# Nanobody mutants against flagellar protein FliT

The target is the flagellar protein FliT from Pseudomonadota.

Target sequence: MEQWTQDEAIAFECARECITDLMGIQSGLLCEEENKPNPDQASIDKYKAELSRLVRERTALTVTNQTEIARVRSEYGAMVRAWRASHKAMVQ

Starting nanobody sequence: QLQLVESGGGLVQAGGSLRLSCTASGSLLLMGWFRQGPGKEREFVAVINLFFGPTYYVDSVKGRFTISRDNAKNTLYLQMNSLKSEDTAVYYCAALAKSFPSKAYWGKGTRVTVSS

Backbone model:
């Protein structure tokens, strides 16, 4: 049984969600580039590398490391969540 | 390196209007406005999704604020009508660039003061 506050658990899930949203953006950019008539391989390699980095960052995140959770939330935070909200608004 | 420059802030009477501008260049995924009121955290106001097309607003400004973009001028606008004292804040332009969407770009902010 983990011994975290509700606030710490919420912060952890919020940080994971931010990374997941960034992974979605990177995957979309990769797919768009791969489907071009003349894809730029340097761009493809960059998107794949960033995807791999984000996967490792999300996997390494733990609820006990609240400093890293705060960093992830502050660095990735509001604009990435706004991206997702604007996409959801399009459906409604 | 993406640069964002806001303008259009100032002092205005309640019920009045202001238009904020933000100039940015490059291939962008998202542009938007955030604000930070006295003693408050920075909060979302409005965004335009340049990849999918839609706009989205926080409920407290819906119907009063309109976000738009002039693609030819690479300029984002926020038309603020029916201003209230609670709209007093520093307003920030923000963007996600296609080149590196893991990093949000922020302007320096422009101050809006709504007097009663």
């Amino acid at each position: 049984m983990e011994q975290w506050t509700q606030d710490e658990a919420i912060a952890f899930e919020c940080a994971r969600e931010c990374i997941t949203d960034l992974m979605g953006i990177q995957s979309g950019l990769l797919c768009e580039e791969e489907n071009k008539p003349n894809p730029d391989q340097a761009s493809i390699d960059k998107y794949k590398a960033e995807l791999s980095r984000l996967v490792r960052e999300r996997t390494a995140l733990t609820v006990t490391n609240q400093t890293e959770i705060a960093r992830v939330r502050s660095e990735y935070g509001a604009m990435v969540r706004a991206w997702r909200a604007s996409h959801k608004a399009m459906v409604q | 390196q993406l640069q964002l420059v806001e303008s259009g802030g100032g002092l205005v009477q309640a019920g009045g209007s202001l238009r904020l501008s933000c100039t940015a260049s490059g291939s962008l995924l998202l542009m938007g406005w955030f604000r930070q009121g006295p003693g408050k955290e920075r909060e979302f106001v409005a965004v335009i999704n340049l990849f999918f097309g839609p706009t989205y607003y926080v409920d407290s400004v819906k119907g009063r604020f309109t976000i738009s973009r002039d693609n030819a001028k690479n300029t984002l606008y926020l038309q603020m009508n029916s201003l209230k004292s609670e709209d007093t804040a520093v307003y920030y332009c923000a963007a996600l660039a296609k080149s590196f969407p893991s990093k949000a770009y922020w302007g320096k902010g422009t101050r809006v003061t709504v007097s009663s």

All structures and effects described here are predicted, and none rests on a binding measurement.

## Mutant 1: N49D and F100S

Computationally, the binder carrying N49D and F100S binds far less well than its parent, the starting design. In the parent, N49 lies against target W83 and S86 and hydrogen-bonds to S86, while F100 rests on target E50. The mutant cannot be placed reliably on FliT. A charge beside the tryptophan or the loss of the phenyl ring could be responsible. Neither mutation is kept.

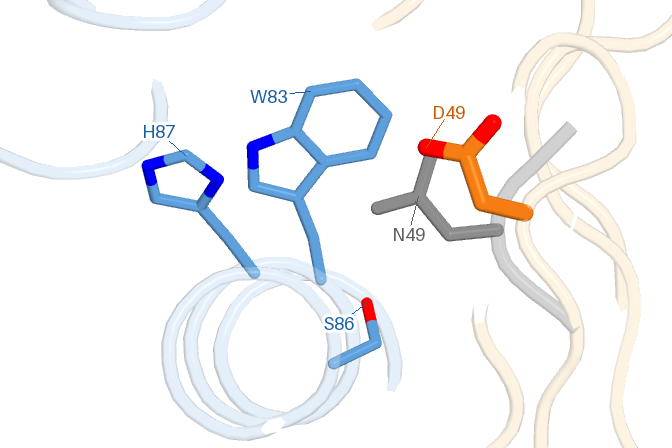
N49D is laid onto the parent's pose near target W83, S86 and H87, with the old side chain gray, the new one orange and target residues blue. Throughout, dashed lines are the polar contacts of just the one model drawn; the text follows the consensus of the predictions, so the two can differ.

## Mutant 2: Y56V and L96Y

The Y56V and L96Y mutations sharply reduce predicted affinity. Binder Y56 normally covers target A85 and S86, and binder L96 meets target M79. No dependable model of the new complex emerges. Valine may be too short to replace the ring at 56, or tyrosine too bulky at 96. The starting design remains the parent.

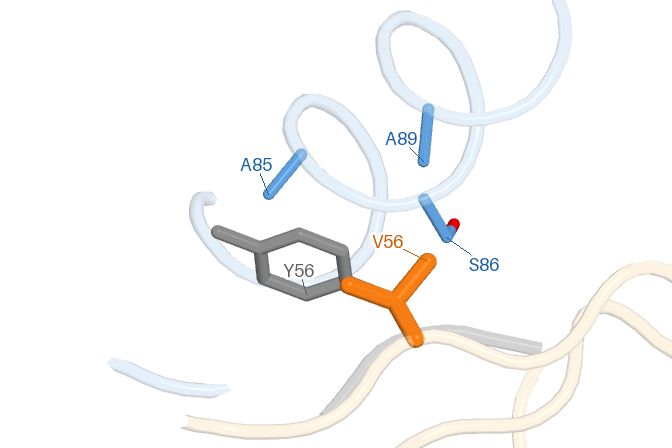
Y56V is overlaid on the parent's pose beside target A85, S86 and A89.

## Mutant 3: A95L and K98F

With the parent as the baseline, A95L and K98F leave predicted affinity about level. Binder A95 only grazes target M79, and L95 finds no steady partner. K98 gives up a salt bridge to target E32 and contact with target L29, while F98 settles against hydrophobic target L22, I25, M79 and W83.

The pose also shifts. Binder L30 gains target S86 and binder F100 gains target K46 and A49, but binder L29 leaves target W83, and binder L30 and F34 leave target M79. These gains and losses may cancel. The pair is not kept.

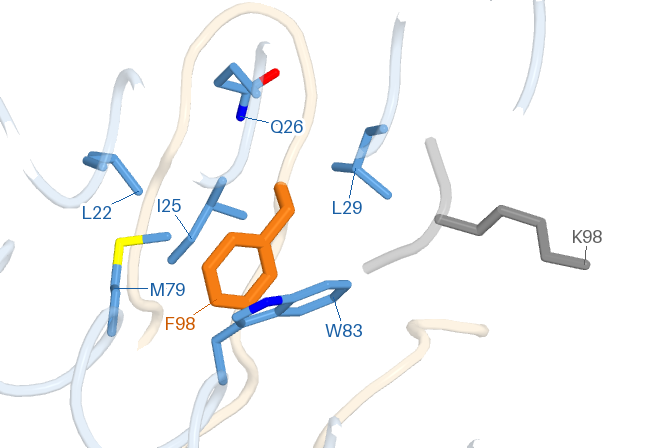
K98F is shown with the old binder laid onto the new pose, among target L22, I25, Q26, L29, M79 and W83.

## Mutant 4: P54S

In the computed comparison, the P54S binder binds better than the parent. Proline at this position leans on target M90. Serine keeps that contact and adds a hydrogen bond to the backbone of target S86. A proline side chain cannot form such a bond, so this is a plausible source of the gain, as is release from the ring's backbone constraint. This mutant becomes the parent.

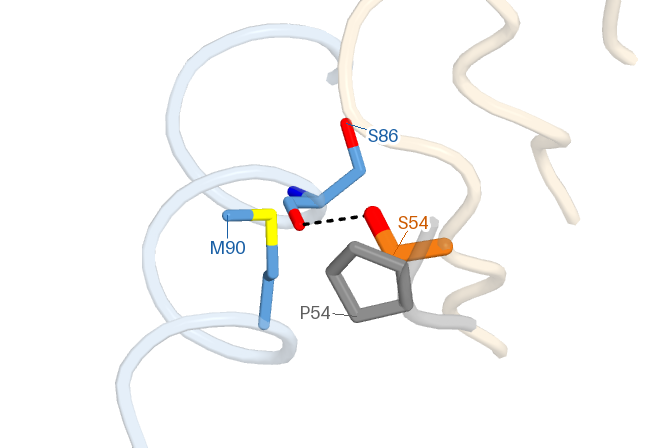
P54S is shown beside target S86 and M90.

## Mutant 5: L30D, S54G and S102L

Together, L30D, S54G and S102L greatly reduce modelled affinity. In the parent, L30 sits on target M79, A82 and W83, S54 bonds to the target S86 backbone, and S102 hydrogen-bonds to target Q26 and E50. The mutant's position is uncertain. A carboxylate facing a hydrophobic patch and the loss of the serine hydroxyls are possible causes that cannot be separated here. The P54S parent stays.

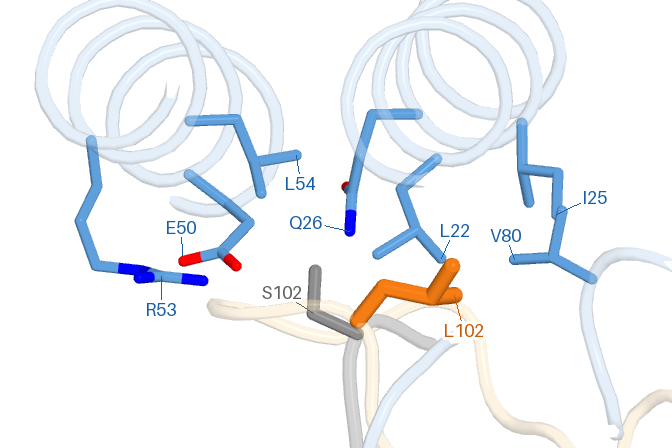
S102L is placed on the parent's pose among target residues including Q26, E50 and R53.

## Mutant 6: N49F, F51W and F52V

Relative to the parent, N49F, F51W and F52V lower predicted affinity steeply. All the original side chains touch target W83. N49 also bonds to target S86, F51 reaches target E32, and F52 covers target H87 and M90. The mutant has no convincing binding mode. Larger rings at 49 and 51 might crowd the tryptophan, and phenylalanine cannot replace the asparagine's hydrogen bond. The set is dropped.

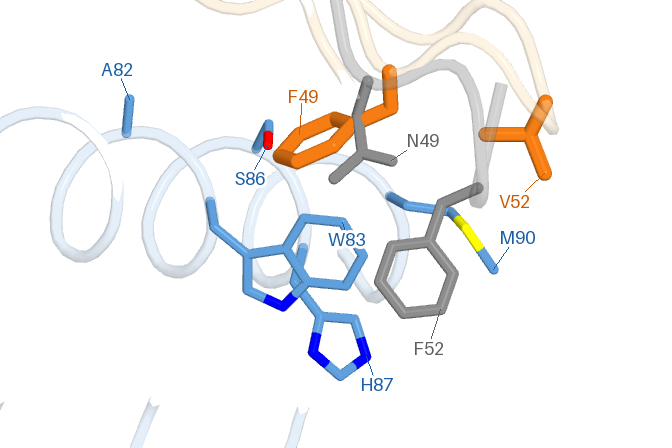
F52V and N49F are laid onto the parent's pose near target A82, W83, S86, H87 and M90.

## Mutant 7: S54G and P101V

Computationally, the binder with S54G and P101V compares favorably with the parent. G54 loses the serine's hydrogen bond and only brushes target S86 and M90. V101 keeps the proline's contacts with target I25 and Q26 but not target L29. Next door, binder S102 trades its hydrogen bond to target Q26 for one to target R53 and gains contact with target Y76. Binder N49 loses some packing against target S86.

Replacing the proline may let the loop seat S102 better, though neither mutation is tested alone. Both pass into the new parent.

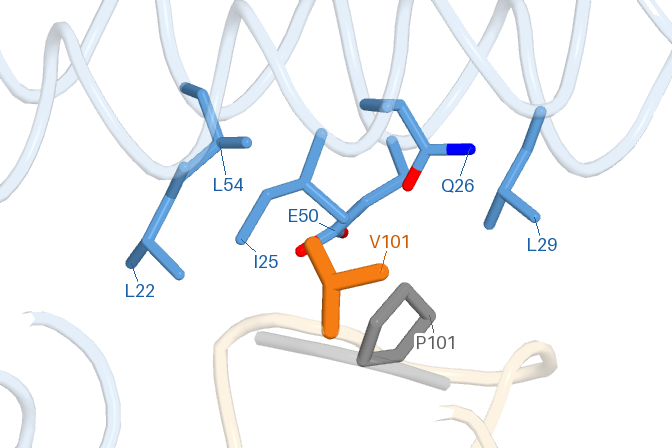
P101V appears among target L22, I25, Q26, L29, E50 and L54.

## Mutant 8: F52S and K98F

The F52S and K98F pair is predicted to reduce affinity severely. Parent F52 lies on target W83 and H87, and parent K98 on target L29. The mutant's contacts cannot be assigned with confidence. K98F is tolerated in mutant 3, which casts suspicion on the small serine at 52, but the parent and partner mutation differ there. Neither change is carried forward.

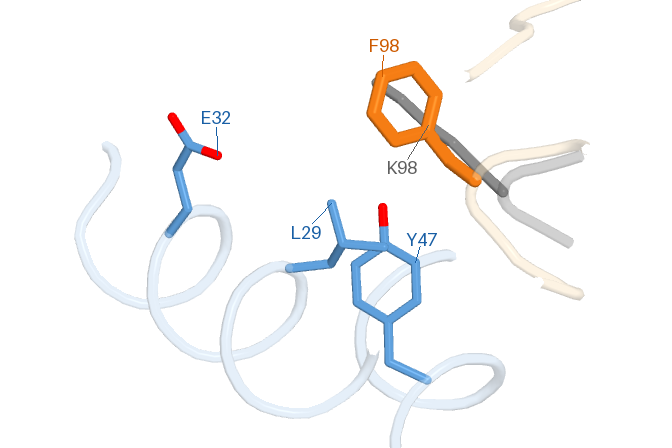
K98F is drawn with target L29, E32 and Y47.

## Mutant 9: S102D

Against the parent baseline, S102D alone causes a large fall in computed affinity. The serine hydrogen-bonds to target E50 and R53 and sits against target Y76. With aspartate, no reliable complex is predicted. Although a carboxylate could pair with R53, it cannot donate a hydrogen bond and would probably repel E50. The parent keeps S102.

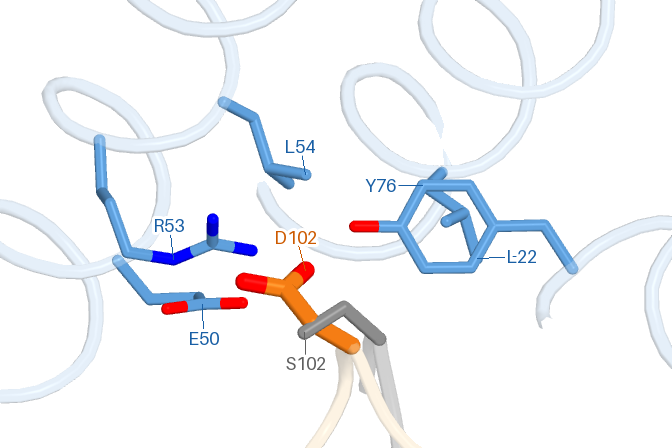
S102D is overlaid on the parent's pose with target L22, E50, R53, L54 and Y76.

## Mutant 10: L96I and A104S

As modelled, the binder carrying L96I and A104S binds more strongly than the parent. Both original residues contact target M79. I96 still does, while S104 only skims it. Elsewhere, binder K98 gains a backbone hydrogen bond to target Q26 and contact with target Y47, and binder N49 regains its packing against target S86. Binder L30 and F34 lose target M79, and F34 also loses target A78.

The benefit may come from this redistribution of contacts more than from either new side chain directly. The double mutant becomes the parent.

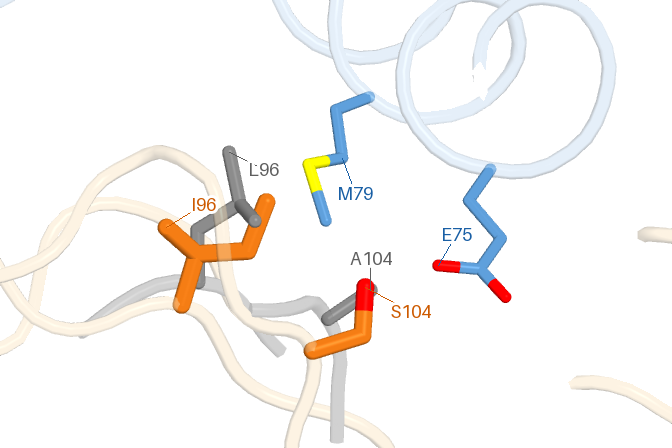
L96I and A104S are shown with target E75 and M79.

## Mutant 11: L30I and S104T

The L30I and S104T mutations reduce predicted affinity. I30 keeps the leucine's contacts with target A82 and W83 and adds M79, which T104 also meets more fully than serine does. Binder F34 returns to target A78 and M79, while binder N49 loses packing against target S86. This partly reverses the rearrangement in mutant 10 and suggests that more contact around M79 is not helpful in itself. The parent is unchanged.

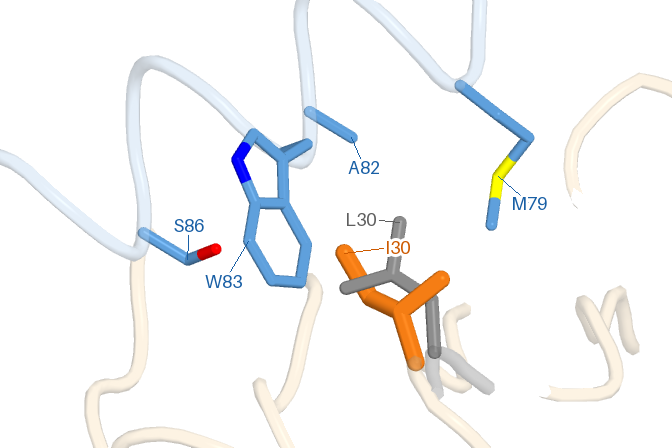
L30I is shown against target M79, A82, W83 and S86.

## Mutant 12: L30Q and Y56R

Compared with the parent, L30Q and Y56R lower expected affinity by a wide margin. Parent L30 rests on target A82 and W83, and parent Y56 on target A85. The mutant finds no well-defined position. A polar amide and a charged arginine are probably poor matches for these nonpolar side chains, though either could dominate. Both are discarded.

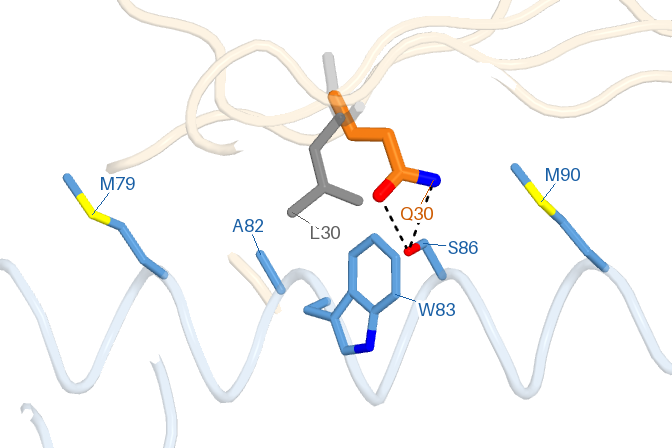
L30Q is drawn near target M79, A82, W83, S86 and M90.

## Mutant 13: F51L, F52N and F100L

Computationally, the binder with F51L, F52N and F100L binds about as well as the parent. L51 retains target L29 and W83 but loses target E32. N52 replaces ring packing against target W83 and H87 with a hydrogen bond to H87 and contact with target M90. L100 keeps target E50 and loses target R53. These rings therefore seem replaceable when the new residues supply suitable contacts. With no clear gain, the parent stays.

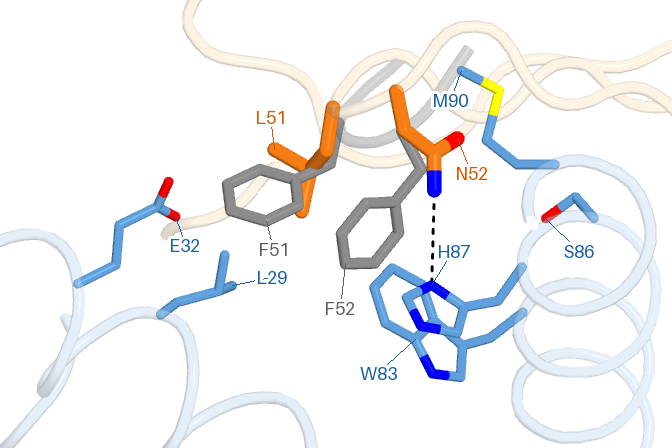
F51L and F52N appear with target L29, E32, W83, S86, H87 and M90.

## Mutant 14: F52D and G54S

The F52D and G54S combination strongly reduces modelled affinity. Where F52 covers target W83 and H87, D52 makes only glancing contact with H87. S54 restores the hydrogen bond to the target S86 backbone, but binder N49 loses packing against that residue. Since serine at 54 is favorable in mutant 4, aspartate is the likelier cause, giving up packing without the bond that asparagine makes. Neither is retained.

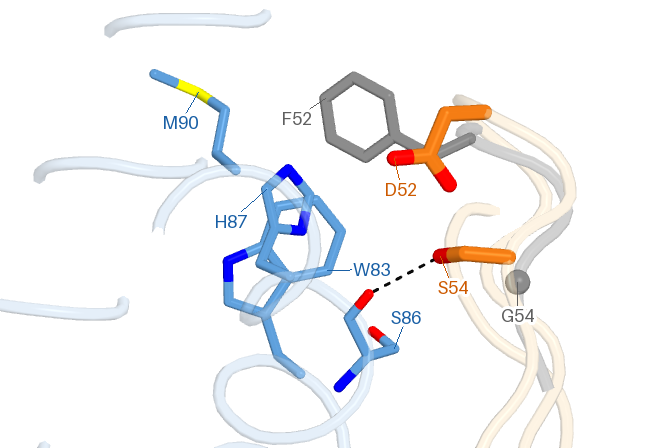
F52D and G54S are shown beside target W83, S86, H87 and M90.

## Mutant 15: K98I

With the parent as the reference, K98I lowers predicted affinity drastically. The lysine lies along target L29 and Y47 and makes a backbone hydrogen bond to target Q26. The isoleucine mutant yields no trustworthy arrangement. K98 has no salt bridge in this parent, so shape may matter: a shorter, β-branched side chain might miss those contacts or disturb the loop. K98 stays.

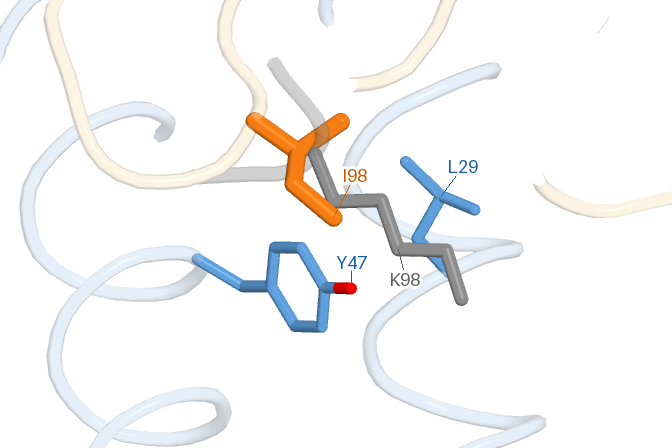
K98I is shown next to target L29 and Y47.

## Mutant 16: F51L, F100R and S104A

In the prediction, the binder carrying F51L, F100R and S104A outperforms the parent. R100 preserves the phenylalanine's packing against target E50 and R53 and adds a salt bridge to E50, although it also approaches the like charge of R53. L51 only grazes target L29, E32 and W83, which F51 contacts fully. A104, like serine, hardly reaches target M79.

The salt bridge is a plausible explanation, but no mutant isolates it. All three mutations enter the parent.

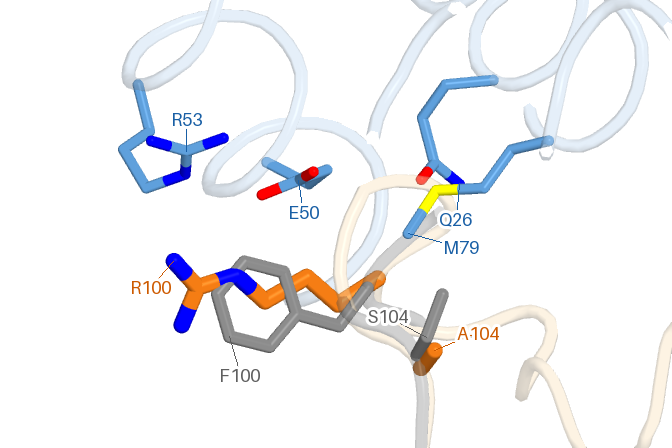
F100R and S104A are drawn with target Q26, E50, R53 and M79.

## Mutant 17: F52D and R100G

The F52D and R100G mutations greatly reduce computed affinity. D52 loses the ring's packing against target W83 and H87 and merely brushes target S86, H87, K88 and M90. G100 has no side chain to keep the salt bridge or packing, and scarcely meets target Q26 and E50. Losses at both sites probably contribute. The pair is dropped.

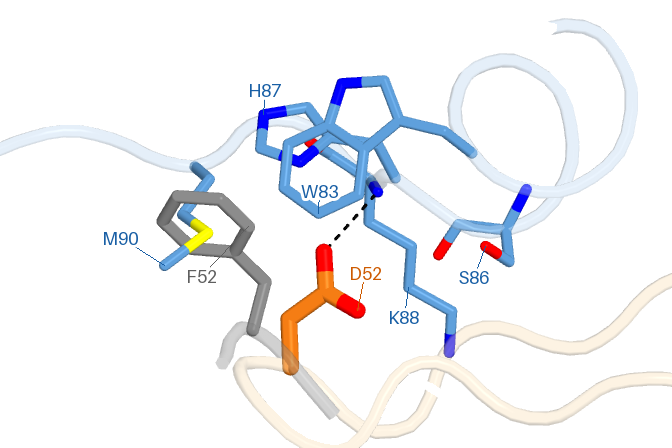
F52D is shown among target W83, S86, H87, K88 and M90.

## Mutant 18: R100Y and V101K

Taking the parent as the baseline, R100Y and V101K leave predicted affinity far lower. Parent R100 pairs with target E50, while V101 lies against target L22 and Q26 and makes a backbone hydrogen bond to Q26. How the mutant would sit is unresolved. Tyrosine cannot keep the salt bridge, and a long, charged lysine may fit poorly beside L22. Neither mutation is kept.

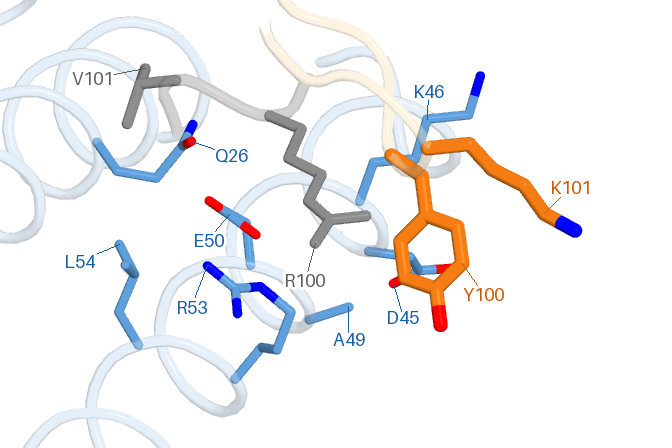
R100Y and V101K are laid onto the parent's pose near target residues including Q26, K46, E50 and R53.

## Final design

Mutant 16 is the best of the series and is predicted to bind far better than the starting design. Its net changes are F51L, P54G, L96I, F100R and P101V.

Final sequence: QLQLVESGGGLVQAGGSLRLSCTASGSLLLMGWFRQGPGKEREFVAVINLLFGGTYYVDSVKGRFTISRDNAKNTLYLQMNSLKSEDTAVYYCAAIAKSRVSKAYWGKGTRVTVSS

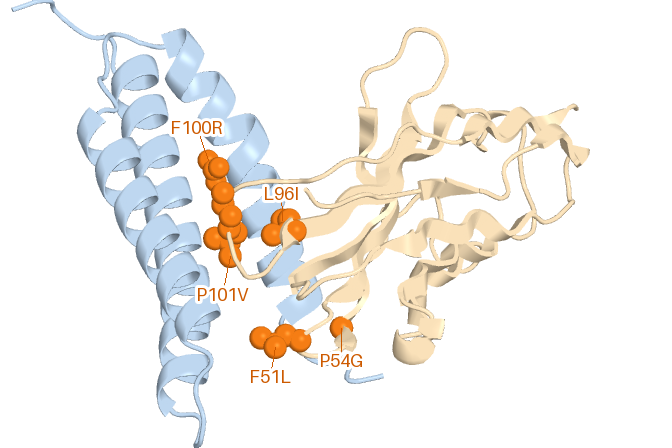
The whole final complex shows FliT in pale blue and the nanobody in pale orange, with side chains that differ from the start as orange spheres.

## What FliT wants from a binder

The predictions favor mostly hydrophobic coverage of the target helix from M79 to H87. Binder L29 and L30 meet target W83, I96 meets target M79, and Y56 meets target A85, while neutral N49 hydrogen-bonds to target S86. Binder position 52 suits a phenylalanine against target W83 and H87, although a hydrogen-bonding asparagine is tolerated in one combination. Position 51 accepts leucine, and small residues suit 54 and 104.

Along binder residues 98 to 102, the predictions favor mixed chemistry. Lysine at 98 reaches target L29 and Y47, arginine at 100 pairs with target E50, and a compact valine at 101 fits against target L22 and Q26. A small hydroxyl side chain at 102 bonds to target E50 and R53.

The clearest changes to avoid are S102D and K98I, each of which sharply lowers predicted affinity alone. Aspartate at 52 and polar or charged residues at 30 also look unfavorable, as do the replacements tried at 49 and 56, but that evidence comes only from combined mutations. Extra contact with target M79 does not by itself predict tighter binding.